Mutations in a minibinder against a Segeticoccus rhizosphaerae transcriptional regulator

A histidine in a loop is the most distinctive residue of this site, which otherwise consists largely of helices bearing leucines, arginines and a tyrosine. The target is a transcriptional regulator from Segeticoccus rhizosphaerae, or possibly one domain of it, and the binder is an 87-residue minibinder. All structures and binding outcomes here are computed predictions, with nothing measured experimentally.

Target sequence: MSAATEGLDSLIHAPARLRIMVTLAGIGADNTLSFARLQQLLDLTAGNRITHLRKLDEGGYVEMAKSRRRGSTETSVHITSAGQAAFDRYRHTLTELLGEA

Starting binder: SNSSSARAKTLVAQFLQLFESETPEDVLEIIEDILIIKALDINSPEEEDRYNFLKDVADRFKTAVDAGDPAAARQVLEDAAAEAESQ

In silico complex, binder last:
Amino acid sequence: MSAATEGLDSLIHAPARLRIMVTLAGIGADNTLSFARLQQLLDLTAGNRITHLRKLDEGGYVEMAKSRRRGSTETSVHITSAGQAAFDRYRHTLTELLGEA
Amino acid sequence: SNSSSARAKTLVAQFLQLFESETPEDVLEIIEDILIIKALDINSPEEEDRYNFLKDVADRFKTAVDAGDPAAARQVLEDAAAEAESQ
Repeated sequence: MSAATEGLDSLIHAPARLRIMVTLAGIGADNTLSFARLQQLLDLTAGNRITHLRKLDEGGYVEMAKSRRRGSTETSVHITSAGQAAFDRYRHTLTELLGEA
Repeated sequence: SNSSSARAKTLVAQFLQLFESETPEDVLEIIEDILIIKALDINSPEEEDRYNFLKDVADRFKTAVDAGDPAAARQVLEDAAAEAESQ
């Protein structure tokens, strides 16, 4: 961890998790995406997709919910109020590092 | 040129300013974070052109940083500033 990135939220400062947060913050806390749609949008076909979502859920930044539809179970995800606030702080921190107030 | 070129020029200038106080590796991490944010927010051809330009700059910058050559890394950003102006 470098000095310049010490102020960046380590839960968000990982490429996969940042991409998830940008996407979910962009659609807002009142909207959800299915795992399938999120994976399609972010091209997260390999690696630890579920681990990243689990870490964000454990940190309180996203919530995952299951629903049943036509005999199948679908998992969806949305950003929480805490997650939105954390992402807003993350962007603000990046702006400060670039020399903006 | 138009607002797209001006915004790219502003970002490259900010990267150069950051380079004055941070390690090249830290600057690279920040550039990559910014590109991730911008990639998911492209809504116009102008934004796409700016993203592609910044992606190319980041790739060149990464190459110099990975080679352990901070003078080359700085030169990448200086060249990018000139390129953004000529677009």

The starting binder, which has no reliably predicted placement on the target, is the first baseline. Each trial mutates the baseline, the best design so far, and is compared with it.

Trial 1. Q14M, in the binder's first helix, is predicted to impair binding. Methionine replaces a polar amide with a hydrophobic chain of similar length. Neither version docks convincingly, so no contact can account for the decline, and glutamine stays.

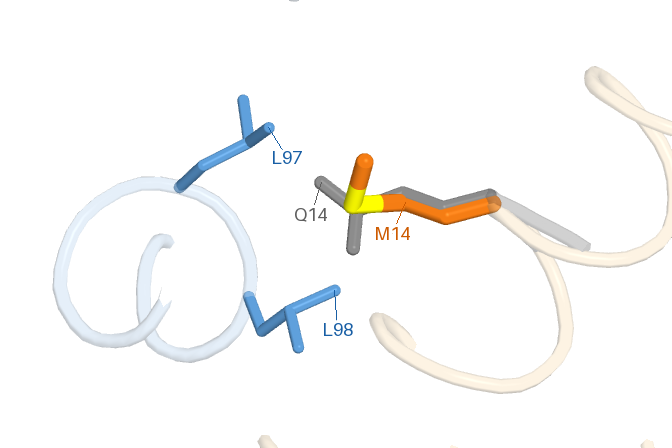
Q14M near target Leu97 and Leu98, with the old binder laid onto the new pose; in close-ups the old side chain is gray, the new one orange and target residues blue. These views use one predicted model apiece and draw its polar contacts as dashes; a bond that most other predictions lack is treated as absent in the text.

Trial 2. With I37V, in the second helix, predicted affinity is about the same. Valine keeps the branched hydrophobic shape and is one carbon smaller. The binder's position remains uncertain, so this says little about the size needed here, and the mutation is dropped.

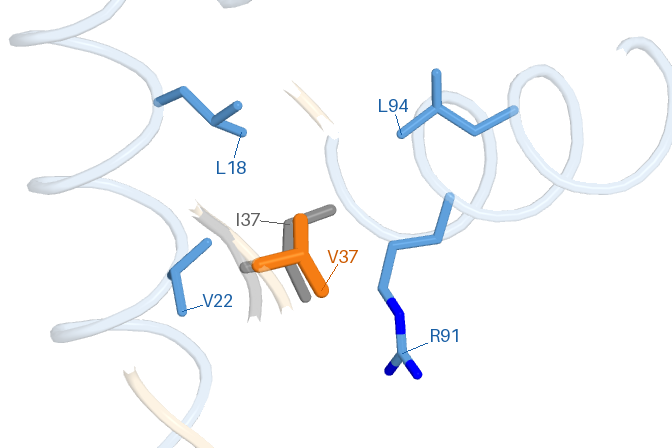
I37V with target Leu18, Val22, Arg91 and Leu94.

Trial 3. I30F leaves predicted binding essentially unchanged. An aromatic ring offers more hydrophobic surface on the second helix, but the binder still finds no dependable place on the target. Ile30 is retained.

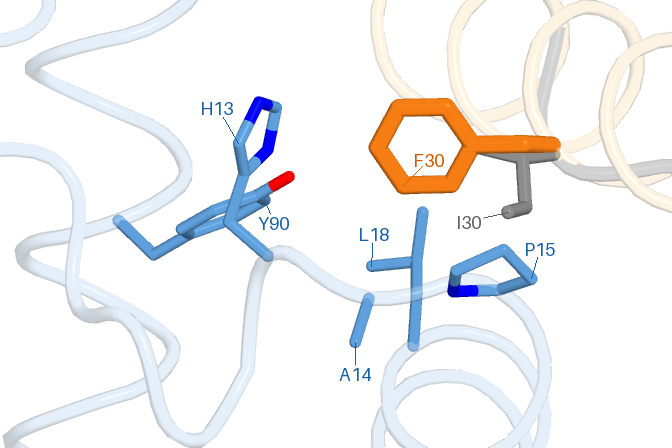
I30F near target His13, Pro15, Leu18 and Tyr90, with the old binder laid onto the new pose.

Trial 4. I37Y comes out behind in the prediction. Tyrosine brings a large ring and a hydroxyl to the position where valine makes no difference. Bulk may be unwelcome, though there is no trustworthy interface in which to check that. The baseline stands.

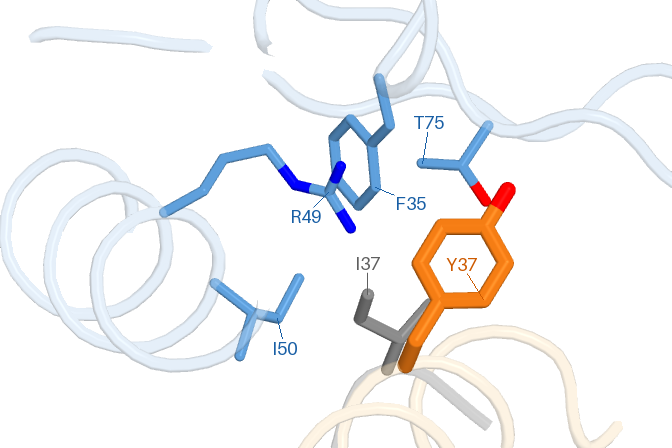
I37Y near target Phe35, Arg49, Ile50 and Thr75, with the old binder laid onto the new pose.

Trial 5. For D33I, also in the second helix, predicted binding is weaker. The mutation trades a negative charge for a branched hydrocarbon, and the docking stays unresolved. Making this position hydrophobic does not help, and isoleucine is discarded.

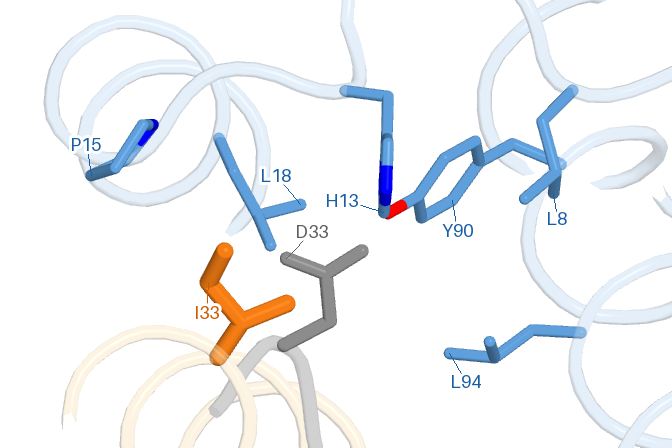
D33I with target His13, Pro15, Leu18, Tyr90 and Leu94.

Trial 6. F15R makes no real difference to predicted affinity. Exchanging an aromatic ring for a long, positive side chain is a drastic change to the first helix, but neither design has a settled interface on which to judge it. Phe15 remains.

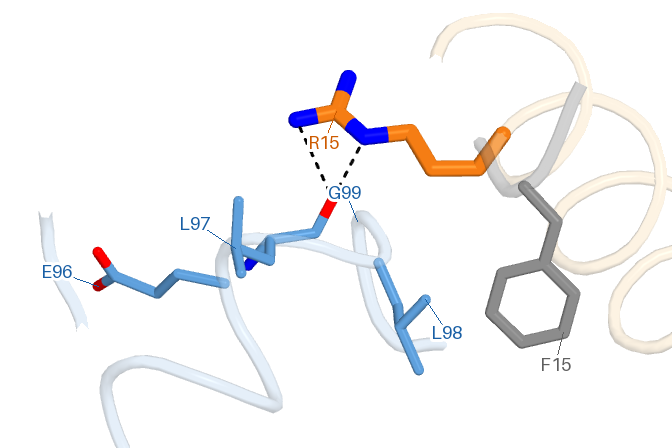
F15R near target Glu96, Leu97, Leu98 and Gly99, with the old binder laid onto the new pose.

Trial 7. D33N is predicted to improve binding greatly. Where the Asp33 design has no definite placement, Asn33 hydrogen bonds to the backbone and side chain of target His13 and to Tyr90, while resting against target Leu18. Asparagine is almost the same shape as aspartate, but it is neutral and can donate hydrogen bonds as well as accept them. The likely explanation is that this partly hydrophobic spot needs a polar partner yet disfavors a buried charge. That also fits isoleucine, which removes the charge but has no side-chain hydrogen bonding to offer. D33N enters the baseline.

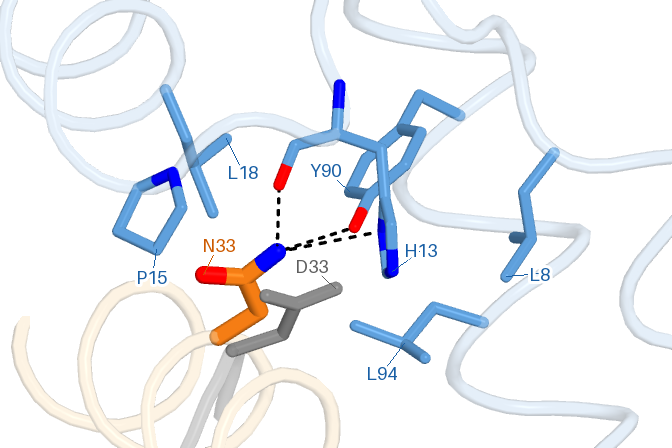
D33N with target His13, Pro15, Leu18, Tyr90 and Leu94.

Trial 8. Predicted affinity is lower with N33G. The hydrogen bonds to target His13 and Tyr90 disappear, and glycine only grazes target Leu18, Tyr90 and Leu94. Binder Glu29 also loses target Pro15, while binder Ile30 picks up Leu97. The result suggests that the amide contributes beyond simply being uncharged, although glycine may also loosen the helix. Asn33 is kept.

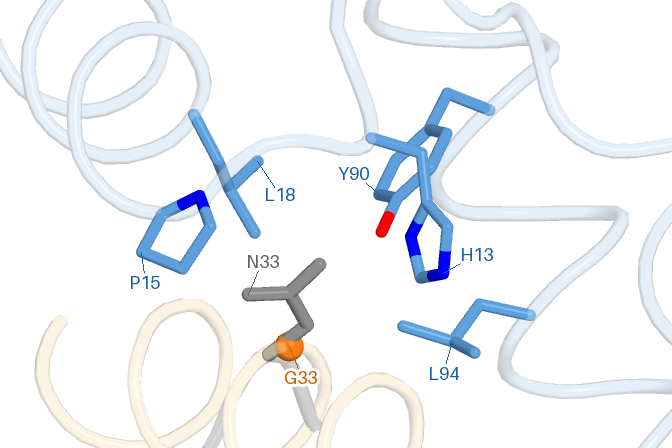
N33G with target His13, Pro15, Leu18, Tyr90 and Leu94.

Trial 9. E22D, in a binder loop, comes out level in the prediction. Glutamate hydrogen bonds to target Ser2, and the shorter aspartate keeps that bond while lying closer against the serine. Either acid seems able to reach this end of the target chain, so the baseline keeps Glu22.

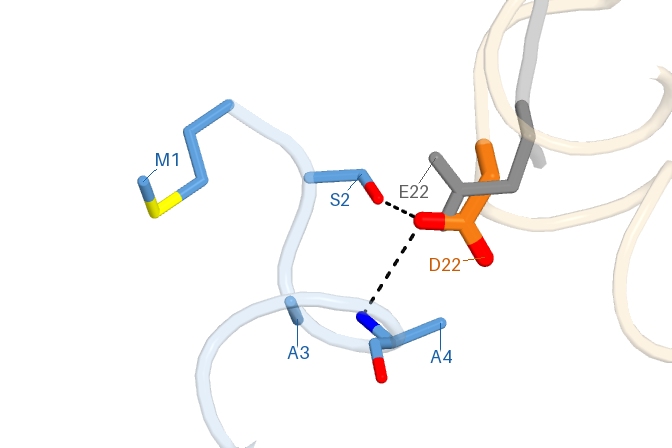
E22D with target Met1, Ser2, Ala3 and Ala4.

Trial 10. L11V weakens predicted binding. From the first helix, Leu11 lies against target Leu98 and Glu100, whereas valine reaches only Leu98. Binder Ile30 loses its own contact with Leu98 too. Leucine's extra length probably helps close the packing around this target residue, and valine is also less suited to a helix. Leu11 stays.

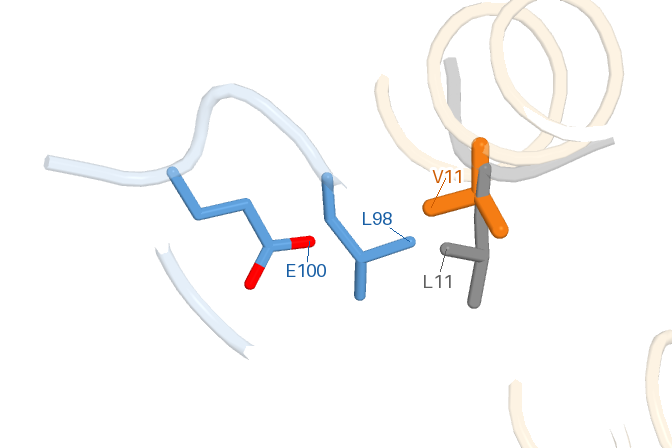
L11V with target Leu98 and Glu100.

Trial 11. With Q14W, predicted affinity is much lower. Tryptophan touches target Leu98 just as glutamine does, but the surrounding interface shifts. Binder Phe15 and Ile30 come away from Leu98, and Leu11 from Glu100. On the second helix, Asn33 gains target Pro15, Ile37 gains Leu94 and Leu40 gains Arg91. The rigid ring appears to push the binder off its packing around Leu98, a loss that the new contacts do not offset. The mutation is rejected.

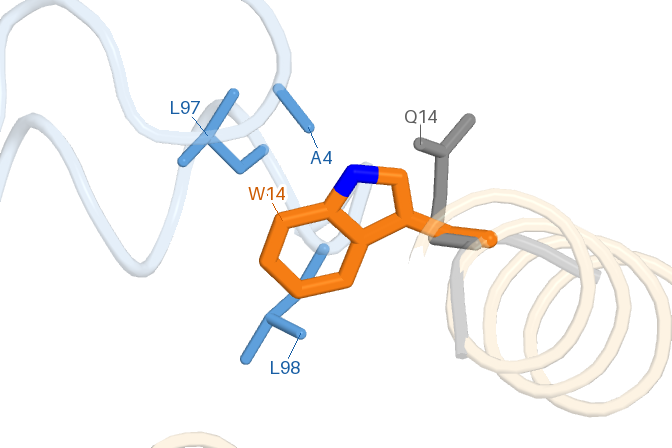
Q14W near target Ala4, Leu97 and Leu98, with the old binder laid onto the new pose.

Trial 12. L40A comes out ahead in the prediction. Leu40, on the second helix, presses against target Val22, which alanine only brushes. Contacts alone do not explain a gain from touching less. Leucine may crowd this spot, with the small, helix-favoring alanine letting the helix sit more comfortably. L40A joins D33N in the baseline.

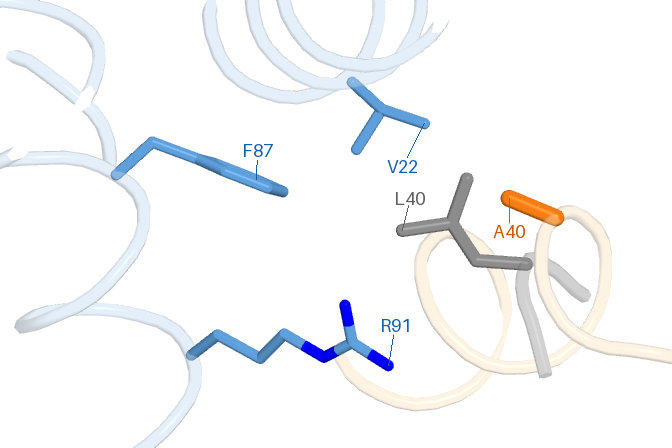
L40A with target Val22, Phe87 and Arg91.

Trial 13. I37A is predicted to impair binding severely. Ile37 nestles against target Leu18, Tyr90 and Arg91, and with alanine the binder no longer docks with any certainty. Isoleucine probably acts as a hydrophobic anchor that a methyl group cannot replace. The earlier valine and tyrosine results, though from an undocked binder, are compatible with a preference for a medium-sized branched side chain. Ile37 is retained.

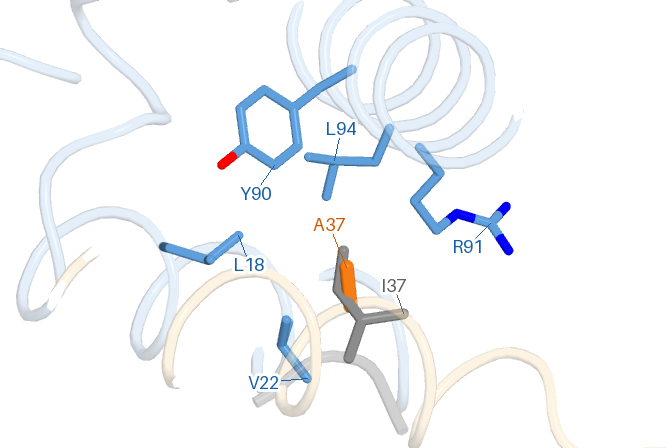
I37A with target Leu18, Val22, Tyr90, Arg91 and Leu94.

Trial 14. Predicted binding holds steady with E29L. On the second helix, glutamate and leucine both lie against target His13 and Pro15. The contact seems to rely on the side chain's carbon atoms more than its charge, and added hydrophobicity brings no advantage. The baseline keeps Glu29.

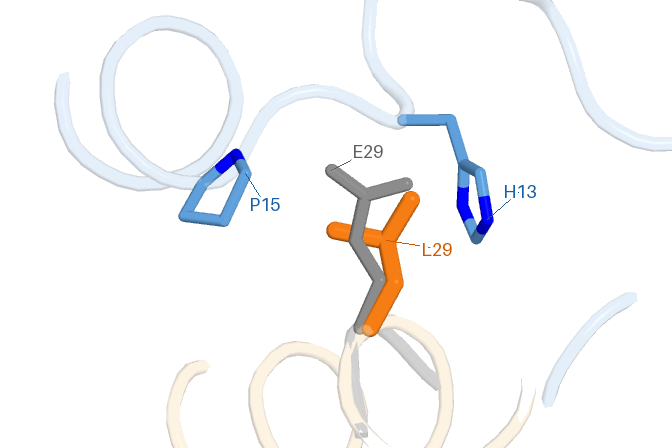
E29L with target His13 and Pro15.

Trial 15. Q14R neither raises nor lowers predicted affinity appreciably. Arginine preserves glutamine's contact with target Leu98 and adds a hydrogen bond to the backbone of Leu97. The cost of ordering a long, solvated side chain may cancel the value of that bond. Arginine is tolerated but is not carried forward.

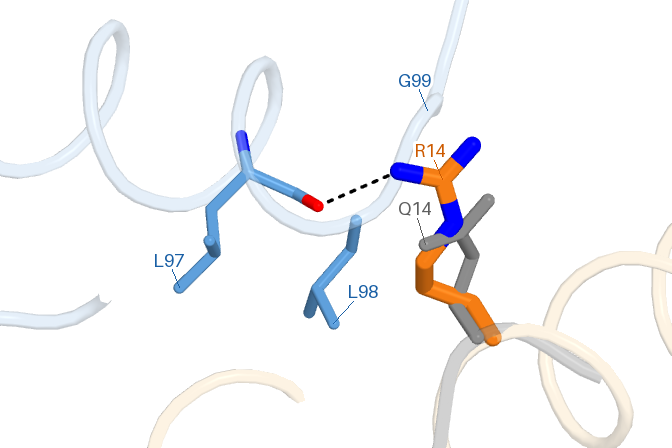
Q14R with target Leu97, Leu98 and Gly99.

Trial 16. For Q14D, predicted binding is far weaker. Aspartate still meets target Leu98, and binder Ile36 gains a contact with Val22, so the contacts do not explain the drop. Plausibly, a short acid is poorly placed by the end of a target helix, where backbone carbonyls and Glu100 are near, and it may also destabilize the binder's helix. Together with methionine, tryptophan and arginine, this suggests that position 14 prefers a long, flexible side chain with a hydrogen-bond donor at its tip. Gln14 stays.

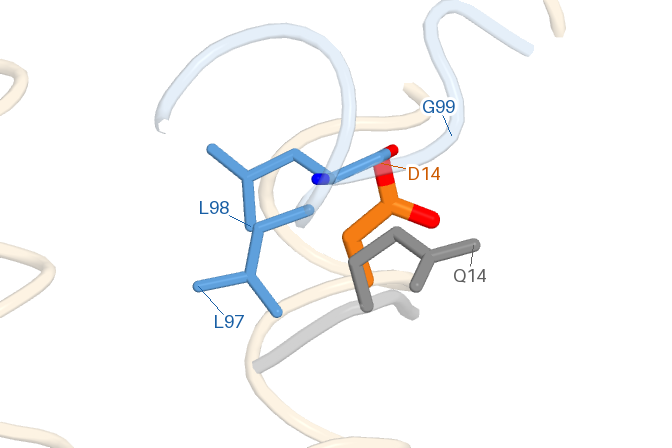
Q14D with target Leu97, Leu98 and Gly99.

Trial 17. L18N, in the binder's first helix, comes out far behind in the prediction. Both leucine and asparagine only skim target Ala4, Leu97 and Leu98, and binder Glu22 even gains a hydrogen bond to the backbone of Ala4. These contacts do not account for the loss. Binder Leu18 may support the packing between the binder's own helices, which a polar residue with low helix propensity would disturb. The mutation is dropped.

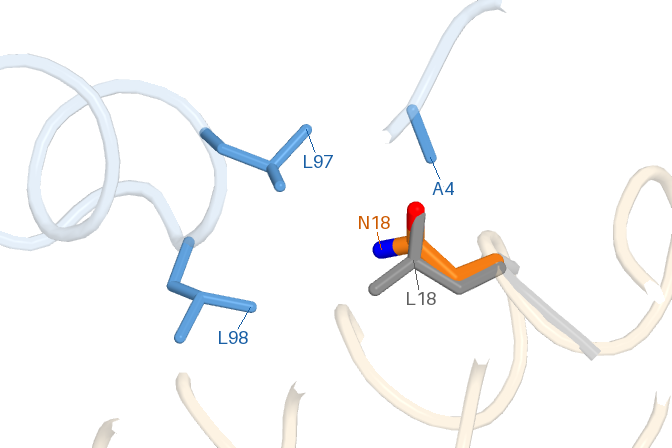
L18N with target Ala4, Leu97 and Leu98.

The best design overall carries D33N/L40A. Its predicted binding is far stronger than that of the starting binder, and its interface is modelled with confidence.

Final binder: SNSSSARAKTLVAQFLQLFESETPEDVLEIIENILIIKAADINSPEEEDRYNFLKDVADRFKTAVDAGDPAAARQVLEDAAAEAESQ

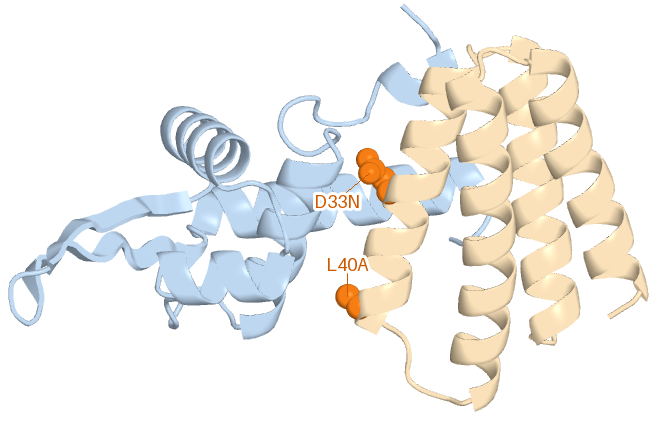
The final complex, with the target in pale blue, the binder in pale orange and the side chains that differ from the start as orange spheres.

For this target, the predictions favor a small, neutral hydrogen-bonding side chain within a hydrophobic helical face. Binder Asn33 fills that role against target His13 and Tyr90, and is preferred to aspartate, isoleucine or glycine. Beside it, position 37 calls for a substantial aliphatic side chain such as isoleucine against target Leu18, Tyr90 and Arg91, while position 40, facing Val22, does better with alanine than leucine.

Target Leu98 is the other focus of the modelled interface, surrounded by binder Leu11, Gln14, Phe15, Ile30 and Ile34. The predictions favor leucine's reach at position 11 and glutamine or arginine at 14. Binder Ile36 covers target Pro15, Leu18 and Arg19, and salt bridges join binder Lys38 to target Glu100 and binder Asp41 to target Arg91, though no trial tests these contacts. Binder positions 22 and 29 tolerate the alternatives tried. The changes to avoid, according to the predictions, are losing the amide at binder position 33, cutting 37 back to alanine, shortening 11, putting a bulky ring or short acid at 14, and replacing the binder's Leu18 with a polar residue such as asparagine.